Variants of a minibinder against an IPExxxVDY family protein

The target is an IPExxxVDY family protein from a Chitinophagaceae bacterium.

Target sequence: MPVTKFRLSPLRNTDSFFHDGKLMGITSRMKSYQLCWEINRILDFNFKMNHELEITLLKKEKKCFFPVYEYTEPLRFTIHYLYNNHYKGEFLLPELKHTDYLWMIKGDYYGGEELKYLIEAVKKIVRIQLVTILHFDDLKSKENLIL

Starting binder sequence: NDREAIKEAIISFIEEVFEISDGSEGLSDETEYRIDQLNENIQDKLQSYLRQIDEGEDFDEEDLQDLEEEVKEYFEEVRDIFKFAREERRRRRR

Predicted complex (target, then binder):
Amino acid sequence: MPVTKFRLSPLRNTDSFFHDGKLMGITSRMKSYQLCWEINRILDFNFKMNHELEITLLKKEKKCFFPVYEYTEPLRFTIHYLYNNHYKGEFLLPELKHTDYLWMIKGDYYGGEELKYLIEAVKKIVRIQLVTILHFDDLKSKENLIL
Amino acid sequence: NDREAIKEAIISFIEEVFEISDGSEGLSDETEYRIDQLNENIQDKLQSYLRQIDEGEDFDEEDLQDLEEEVKEYFEEVRDIFKFAREERRRRRR
């Protein structure tokens, strides 16, 4: 039996993680728990902080902590992640300095009209200034989003 | 015991939680972090109570007592955190 060499491929992990993903950017001055409360109320979602998913980056010898909220819809085969994009002047995705939160939707349910309705509902939250659809090909730092 | 009155009280309380978050801005990083952790924890509990009520589950006297105790403990923690922050500010300005 031939020995199959394990191939370390960050590119493979990147492609696998993002292939069923949709990403939105949210601009809002709300704290993360305030935003999650508003989203949970308007969509009947149950985003909760998952401390095991907190992303730690080392920037200029300083640890930066980017909390992640998680909500799973098992009947729709969908997982939602809400990331903080900044921590005390540093960014999870530095190319997006005007985006405060990143909302990753993993799965195929929110592919068309469902995504449109979700975005329209979120835009009704008065303290949200902007919701945009983001494209992974434009994001050089997207590997920071891999969980 | 009125489900709608309890819901209104919870929503009113979460608005105070958000006001406390606003009041922590500009304090030390440690103080702001402590407030954020406390607020995130209480928000999770409040959302669970609202979901319990919205789904038609019983909200009995024990649940009400638990909610009232959590609110009391929250404000005691907030008071302690701001007291320490105010004392640290005065020491630095002397």

Nothing here was measured: every structure and every effect on binding is a computed prediction.

1. The first variant changes binder Ile14 to Thr, Phe18 to Leu and Leu46 to Trp, and ranks worse than the starting design. All three original side chains pack against target Trp37, and Phe18 also meets target Gln34. The variant has no reliably predicted binding pose. Reshaping the nonpolar surface around Trp37 may be responsible, but no single change can be blamed.

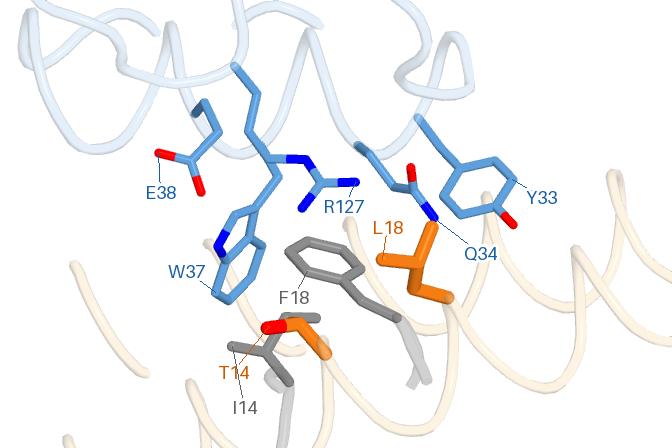
Binder Phe18 to Leu and Ile14 to Thr near target Tyr33, Gln34 and Trp37, with old side chains gray, new ones orange and target residues blue. The close-ups each come from a single predicted structure, whose polar contacts are dashed; only those that persist from model to model count as bonds in the text.

2. Changing Asp36 to Ala, in the binder's second helix, is expected to reduce affinity. The aspartate forms a salt bridge with target Lys31 and a hydrogen bond with target Tyr33. Alanine can supply neither, which may be why the model cannot place this variant with confidence.

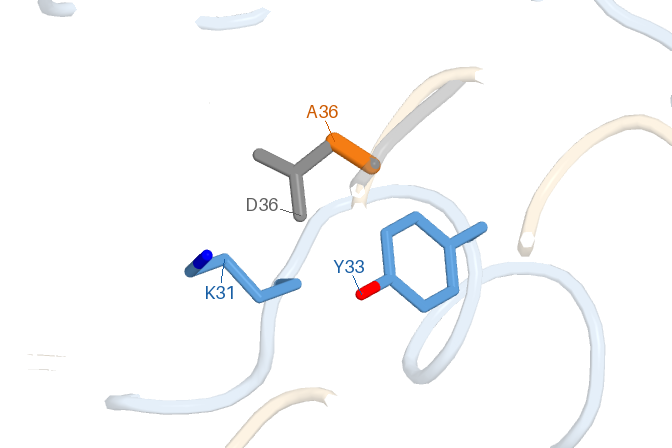
Binder Asp36 to Ala, overlaid on the earlier design's pose, with target Lys31 and Tyr33.

3. With Ile14 changed to Lys in the first helix, the binder is inferior by the score. Isoleucine rests against target Trp37, whereas the lysine variant yields no dependable pose. A charged group is probably hard to accommodate in this nonpolar contact.

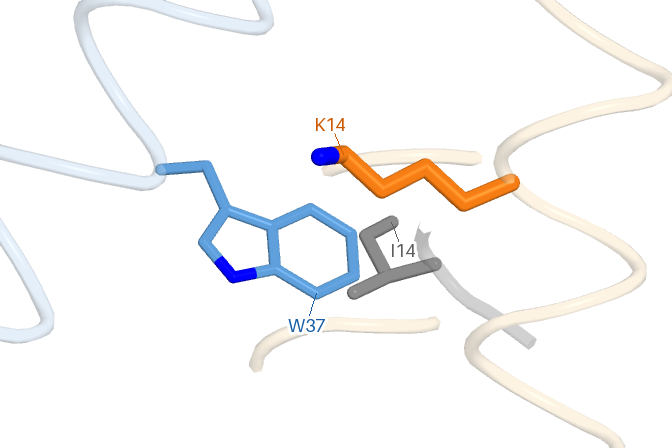
Binder Ile14 to Lys beside target Trp37.

4. Changing binder Ile14 to Met ranks far better, and this variant becomes the current lead. Methionine keeps the packing on target Trp37. Elsewhere, binder Phe18 reaches target Tyr33 and binder Asp44 gains a salt bridge and a backbone hydrogen bond with target Lys48, while binder Gln43 and Gln47 lose hydrogen bonds. A nonpolar side chain without isoleucine's branch near the backbone may suit the helix and let it settle more comfortably on Trp37.

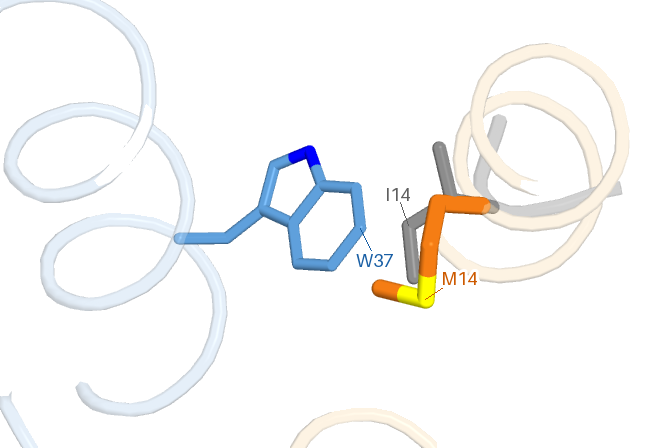
Binder Ile14 to Met beside target Trp37.

5. Asn39 to Ala, in the binder's second helix, is expected to reduce affinity sharply. Alanine still touches target Tyr33 but lacks the amide that hydrogen-bonds to it. Binder Gln43 also loses its packing on that tyrosine, and hydrogen bonds to target Phe45 and Lys48 disappear. The asparagine thus appears to help position the helix.

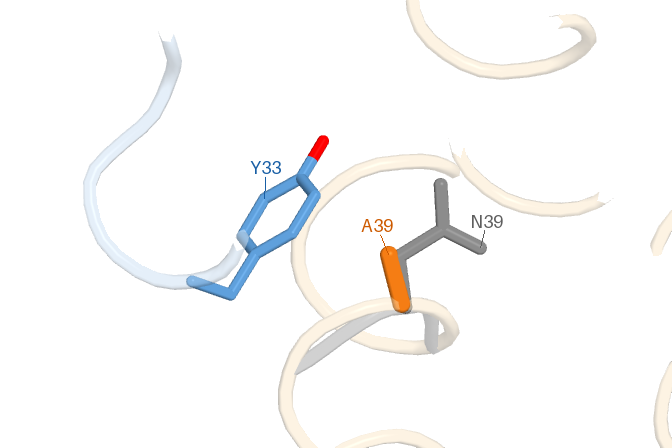
Binder Asn39 to Ala beside target Tyr33.

6. The variant with binder Arg51 changed to Trp ranks far worse. Arginine forms a salt bridge with target Asp44, hydrogen-bonds to the backbone of target Phe45 and lies against target Asn46. Tryptophan retains only the Asn46 contact, and the distant binder Glu40 separates from target Tyr69. The bulky ring may fit poorly against this loop and displace the helix.

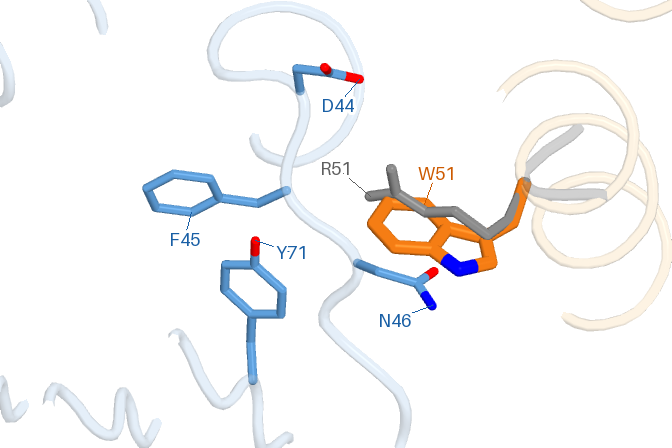
Binder Arg51 to Trp with target Asp44, Phe45 and Asn46.

7. Changing Ser21 to Gly in the binder's first helix is superior by the score, so it joins Met14 in the current lead. Serine's hydrogen bond to target Tyr33 is lost, and glycine only grazes that residue and target Lys31. However, binder Glu25 now packs on Lys31 and binder Gln47 on target Trp37. Removing the side chain may allow a closer fit that outweighs the hydrogen bond.

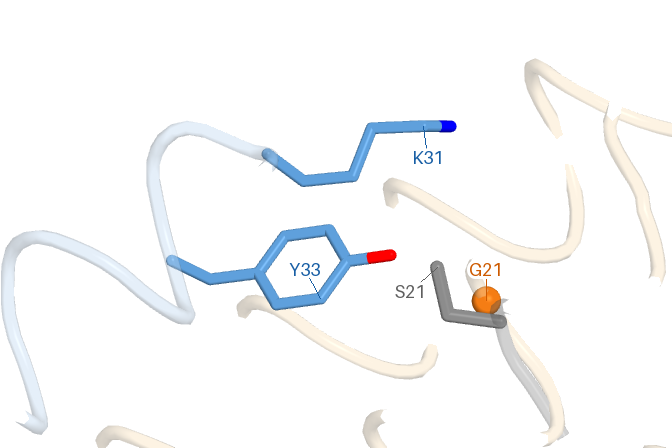
Binder Ser21 to Gly near target Lys31 and Tyr33.

8. Together, binder Asn39 to Ser, Glu40 to Asp and Asp44 to Arg are far inferior by the score. Ser39 fails to hydrogen-bond to target Tyr33. The shorter Asp40 keeps a hydrogen bond to target Tyr69 but no longer packs on it or on target Met49. Arg44 gives up the salt bridge to target Lys48 and makes no lasting contact. The loss at position 39 echoes variant 5, although the three effects cannot be separated.

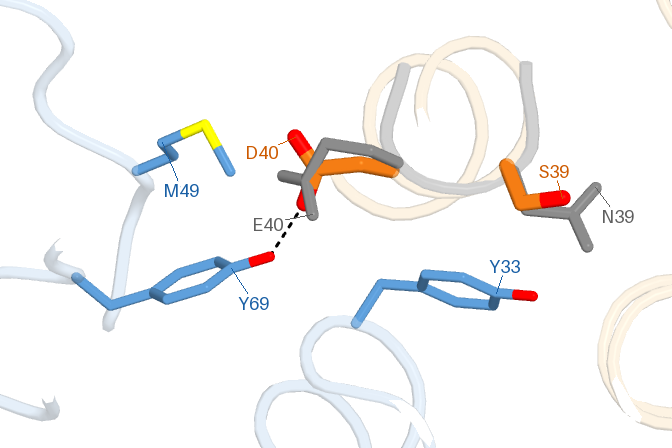
Binder Glu40 to Asp and Asn39 to Ser with target Tyr33, Met49 and Tyr69.

9. Binder Asp54 to Arg ranks worse. This second-helix aspartate pairs with target Arg41 in the starting design but has no persistent partner in the current lead. Arginine adds a hydrogen bond to the Arg41 backbone, while binder Asp36 loses its hydrogen bond to target Tyr33. Positive charge near Arg41 may be unfavorable, though the contacts do not establish this.

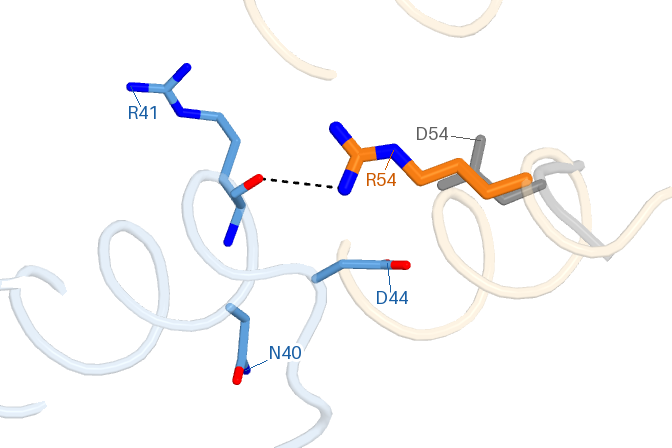
Binder Asp54 to Arg near target Asn40, Arg41 and Asp44.

10. For binder Asp36 to Ser, a large drop in affinity is expected. Serine hardly reaches target Tyr33 and makes none of aspartate's bonds to it or to target Lys31. Binder Glu32 also loses its salt bridge to Lys31, and a new one from binder Glu25 does not compensate. Taken with the alanine variant, this suggests that the position needs the carboxylate and that a small polar group is not enough.

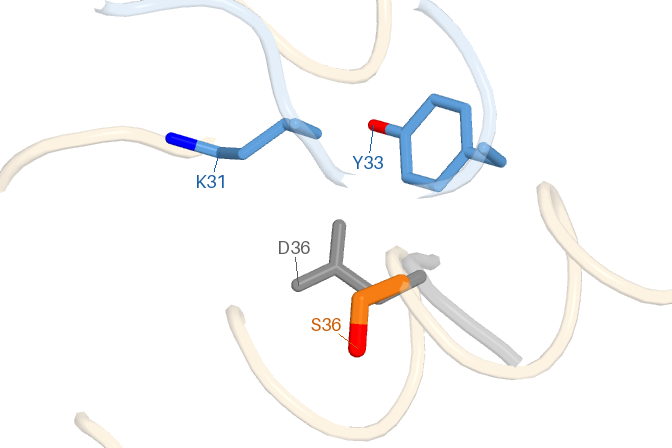
Binder Asp36 to Ser with target Lys31 and Tyr33.

11. Changing the binder's own Tyr33 to Glu leaves the ranking about the same, and the current lead stands. This second-helix tyrosine has no regular contact with the target, whereas glutamate forms a salt bridge with target Lys88. Binder Phe18 and Asp36 meanwhile lose interactions with target Tyr33, so gains and losses may cancel.

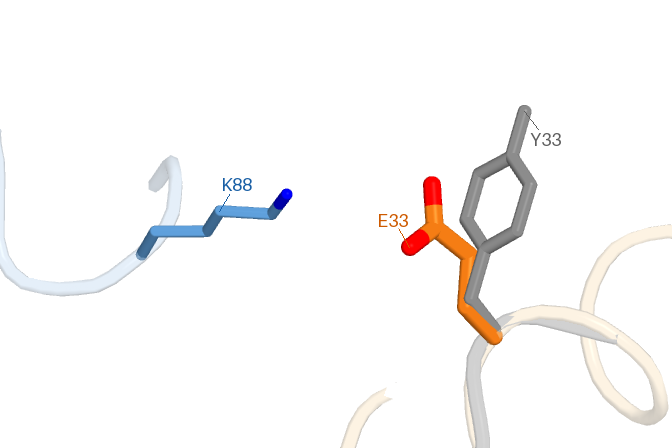
Binder Tyr33 to Glu with target Lys88.

12. The binder carrying Gln43 to Met is inferior by the score. Both side chains lie against target Tyr33 and Trp37, so the more hydrophobic one finds no new partner. Nearby, binder Asp44 loses its salt bridge to target Lys48, and binder Gln47 trades a hydrogen bond to the target Phe45 backbone for one to target Asn40. The cost may be indirect, arising from these shifts.

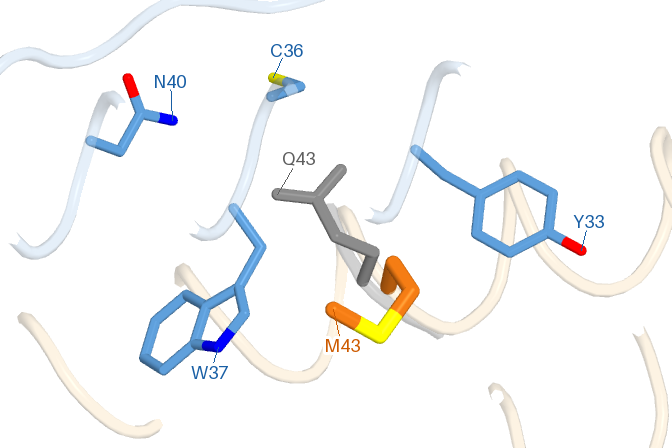
Binder Gln43 to Met among target Tyr33, Cys36, Trp37 and Asn40.

13. Binder Arg51 to His ranks about level with the current lead and is not retained. Like tryptophan in variant 6, histidine keeps the contact with target Asn46 and forfeits the salt bridge to target Asp44. That bridge therefore seems dispensable here, and tryptophan's penalty more likely reflects its bulk.

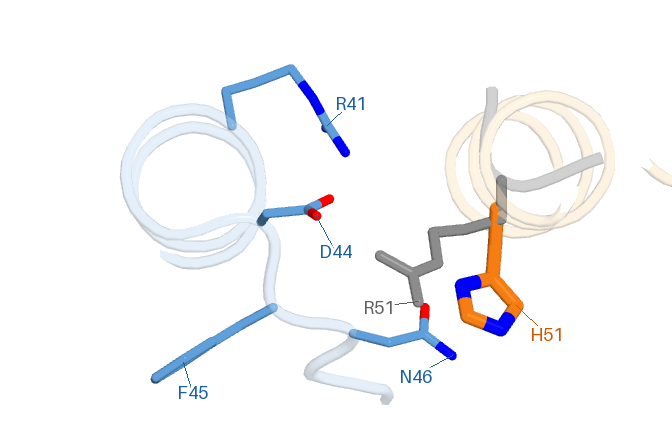
Binder Arg51 to His with target Arg41, Asp44, Phe45 and Asn46.

14. Changing binder Met14 to Ala is expected to leave affinity essentially unchanged, and methionine stays. Even alanine packs on target Trp37, although binder Gln47 loses its hydrogen bond to the target Phe45 backbone. Methionine's advantage over isoleucine thus probably owes little to length, since an unbranched, nonpolar residue of either size serves.

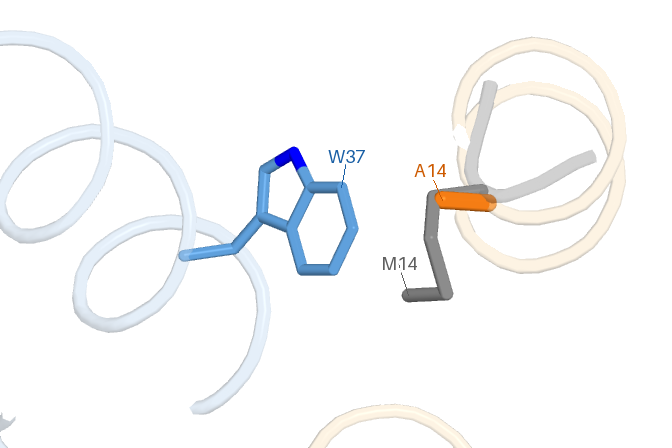
Binder Met14 to Ala beside target Trp37.

15. With Phe18 changed to His in the first helix, the binder ranks worse. Histidine keeps phenylalanine's contacts with target Tyr33, Gln34 and Trp37, and a backbone hydrogen bond to Gln34 appears. Binder Gln47, however, leaves Trp37, and the salt bridge from binder Asp44 to target Lys48 breaks. The more polar ring is plausibly a poorer match for this aromatic patch.

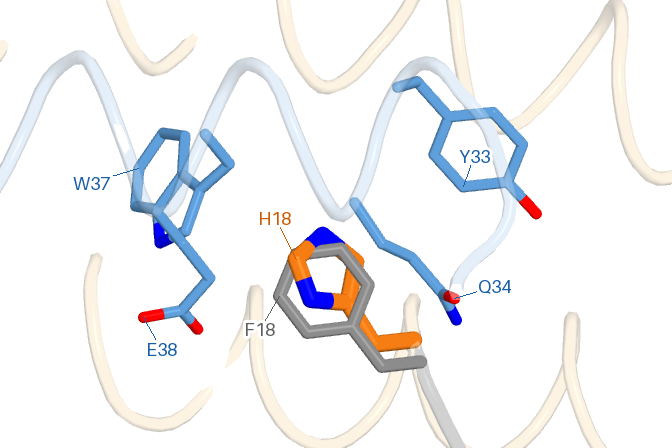
Binder Phe18 to His among target Tyr33, Gln34, Trp37 and Glu38.

16. Combining binder Glu25 to Arg, Asp44 to Ala and Gln47 to Met is expected to enhance affinity, and all three enter the current lead. Arg25 hydrogen-bonds to the backbone of target Arg29 and still packs on target Lys31, despite their like charges. Ala44 abandons the salt bridge to target Lys48. Met47 keeps glutamine's packing on target Trp37 and Asn40 without its hydrogen bonds to target Phe45 and Asn46, and binder Ile10 now reaches Trp37. Fuller nonpolar cover of Trp37 may outweigh the polar losses, but no change is tested alone.

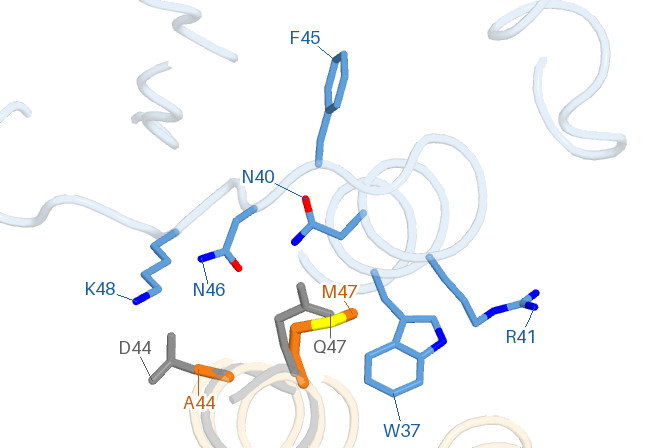
Binder Gln47 to Met and Asp44 to Ala with target Trp37, Asn40, Phe45, Asn46 and Lys48.

17. Binder Tyr33 to Glu, now applied to the updated lead, ranks far worse. Neither side chain holds a contact with the target, and the Lys88 salt bridge of variant 11 is absent. Binder Ile10 and Ile11 lose their packing on target Trp37 and Arg41, respectively. Local contacts do not explain the drop, but the same change can evidently fare differently as the surrounding sequence changes.

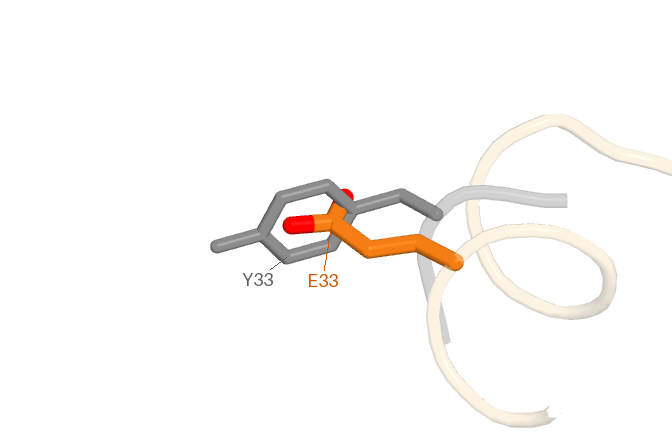
Binder Tyr33 to Glu, with no target residue close enough to be drawn.

18. A variant with binder Asp22 to Glu, Tyr33 to Glu and Arg51 to His is far inferior by the score, and its placement on the target is uncertain. In the current lead, Asp22 only brushes target Lys31 and Gln34, while Arg51 bonds to target Asp44 and the backbones of target Asn40 and Phe45. Glu33 alone is costly in this background and may account for much of the loss, though the other changes could contribute.

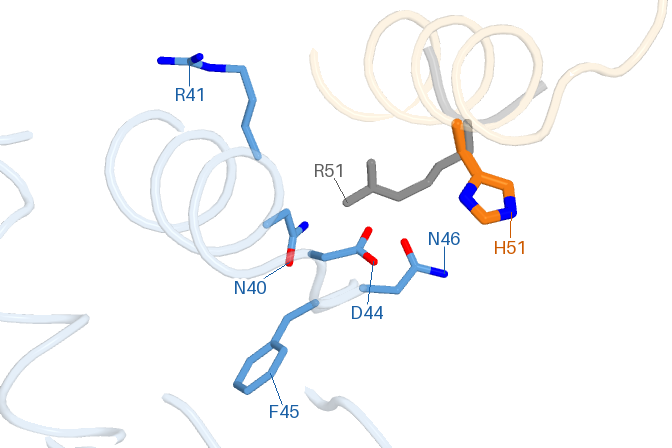
Binder Arg51 to His, overlaid on the earlier design's pose, with target Asn40, Asp44, Phe45 and Asn46.

The best design overall is variant 16, which carries Ile14 to Met, Ser21 to Gly, Glu25 to Arg, Asp44 to Ala and Gln47 to Met. It ranks far better than the starting design, and its interface is predicted with confidence.

Final binder sequence: NDREAIKEAIISFMEEVFEIGDGSRGLSDETEYRIDQLNENIQAKLMSYLRQIDEGEDFDEEDLQDLEEEVKEYFEEVRDIFKFAREERRRRRR

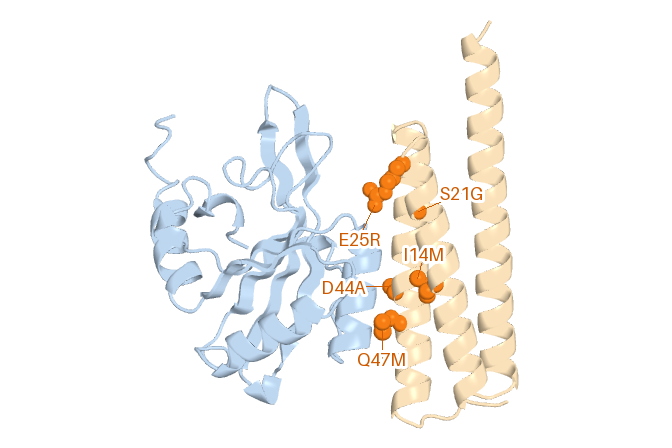
The final complex, with the target pale blue, the binder pale orange and side chains that differ from the start as orange spheres.

The predictions favor a binder that surrounds target Trp37 with mostly nonpolar side chains, here Ile10, Met14, Phe18, Leu46, Met47 and Leu50. Binder position 14 does best with an unbranched, uncharged residue, and position 18 prefers phenylalanine to histidine. Position 43, which touches both target Trp37 and Tyr33, prefers glutamine to methionine.

Around target Tyr33 and Lys31, the predictions favor specific polar partners: an amide at binder position 39 and a carboxylate at 36, with glycine leaving room at 21. Binder Glu32 also pairs with Lys31, and binder Glu40 reaches target Met49 and Tyr69. Against the target loop from Asp44 to Asn46, binder position 51 takes arginine and, in an earlier lead, tolerates histidine.

The changes to avoid in the binder are lysine at 14, small replacements at 36 or 39, tryptophan at 51, arginine at 54 and, in the final sequence, glutamate at 33. An added hydrogen bond or salt bridge does not by itself promise better predicted affinity.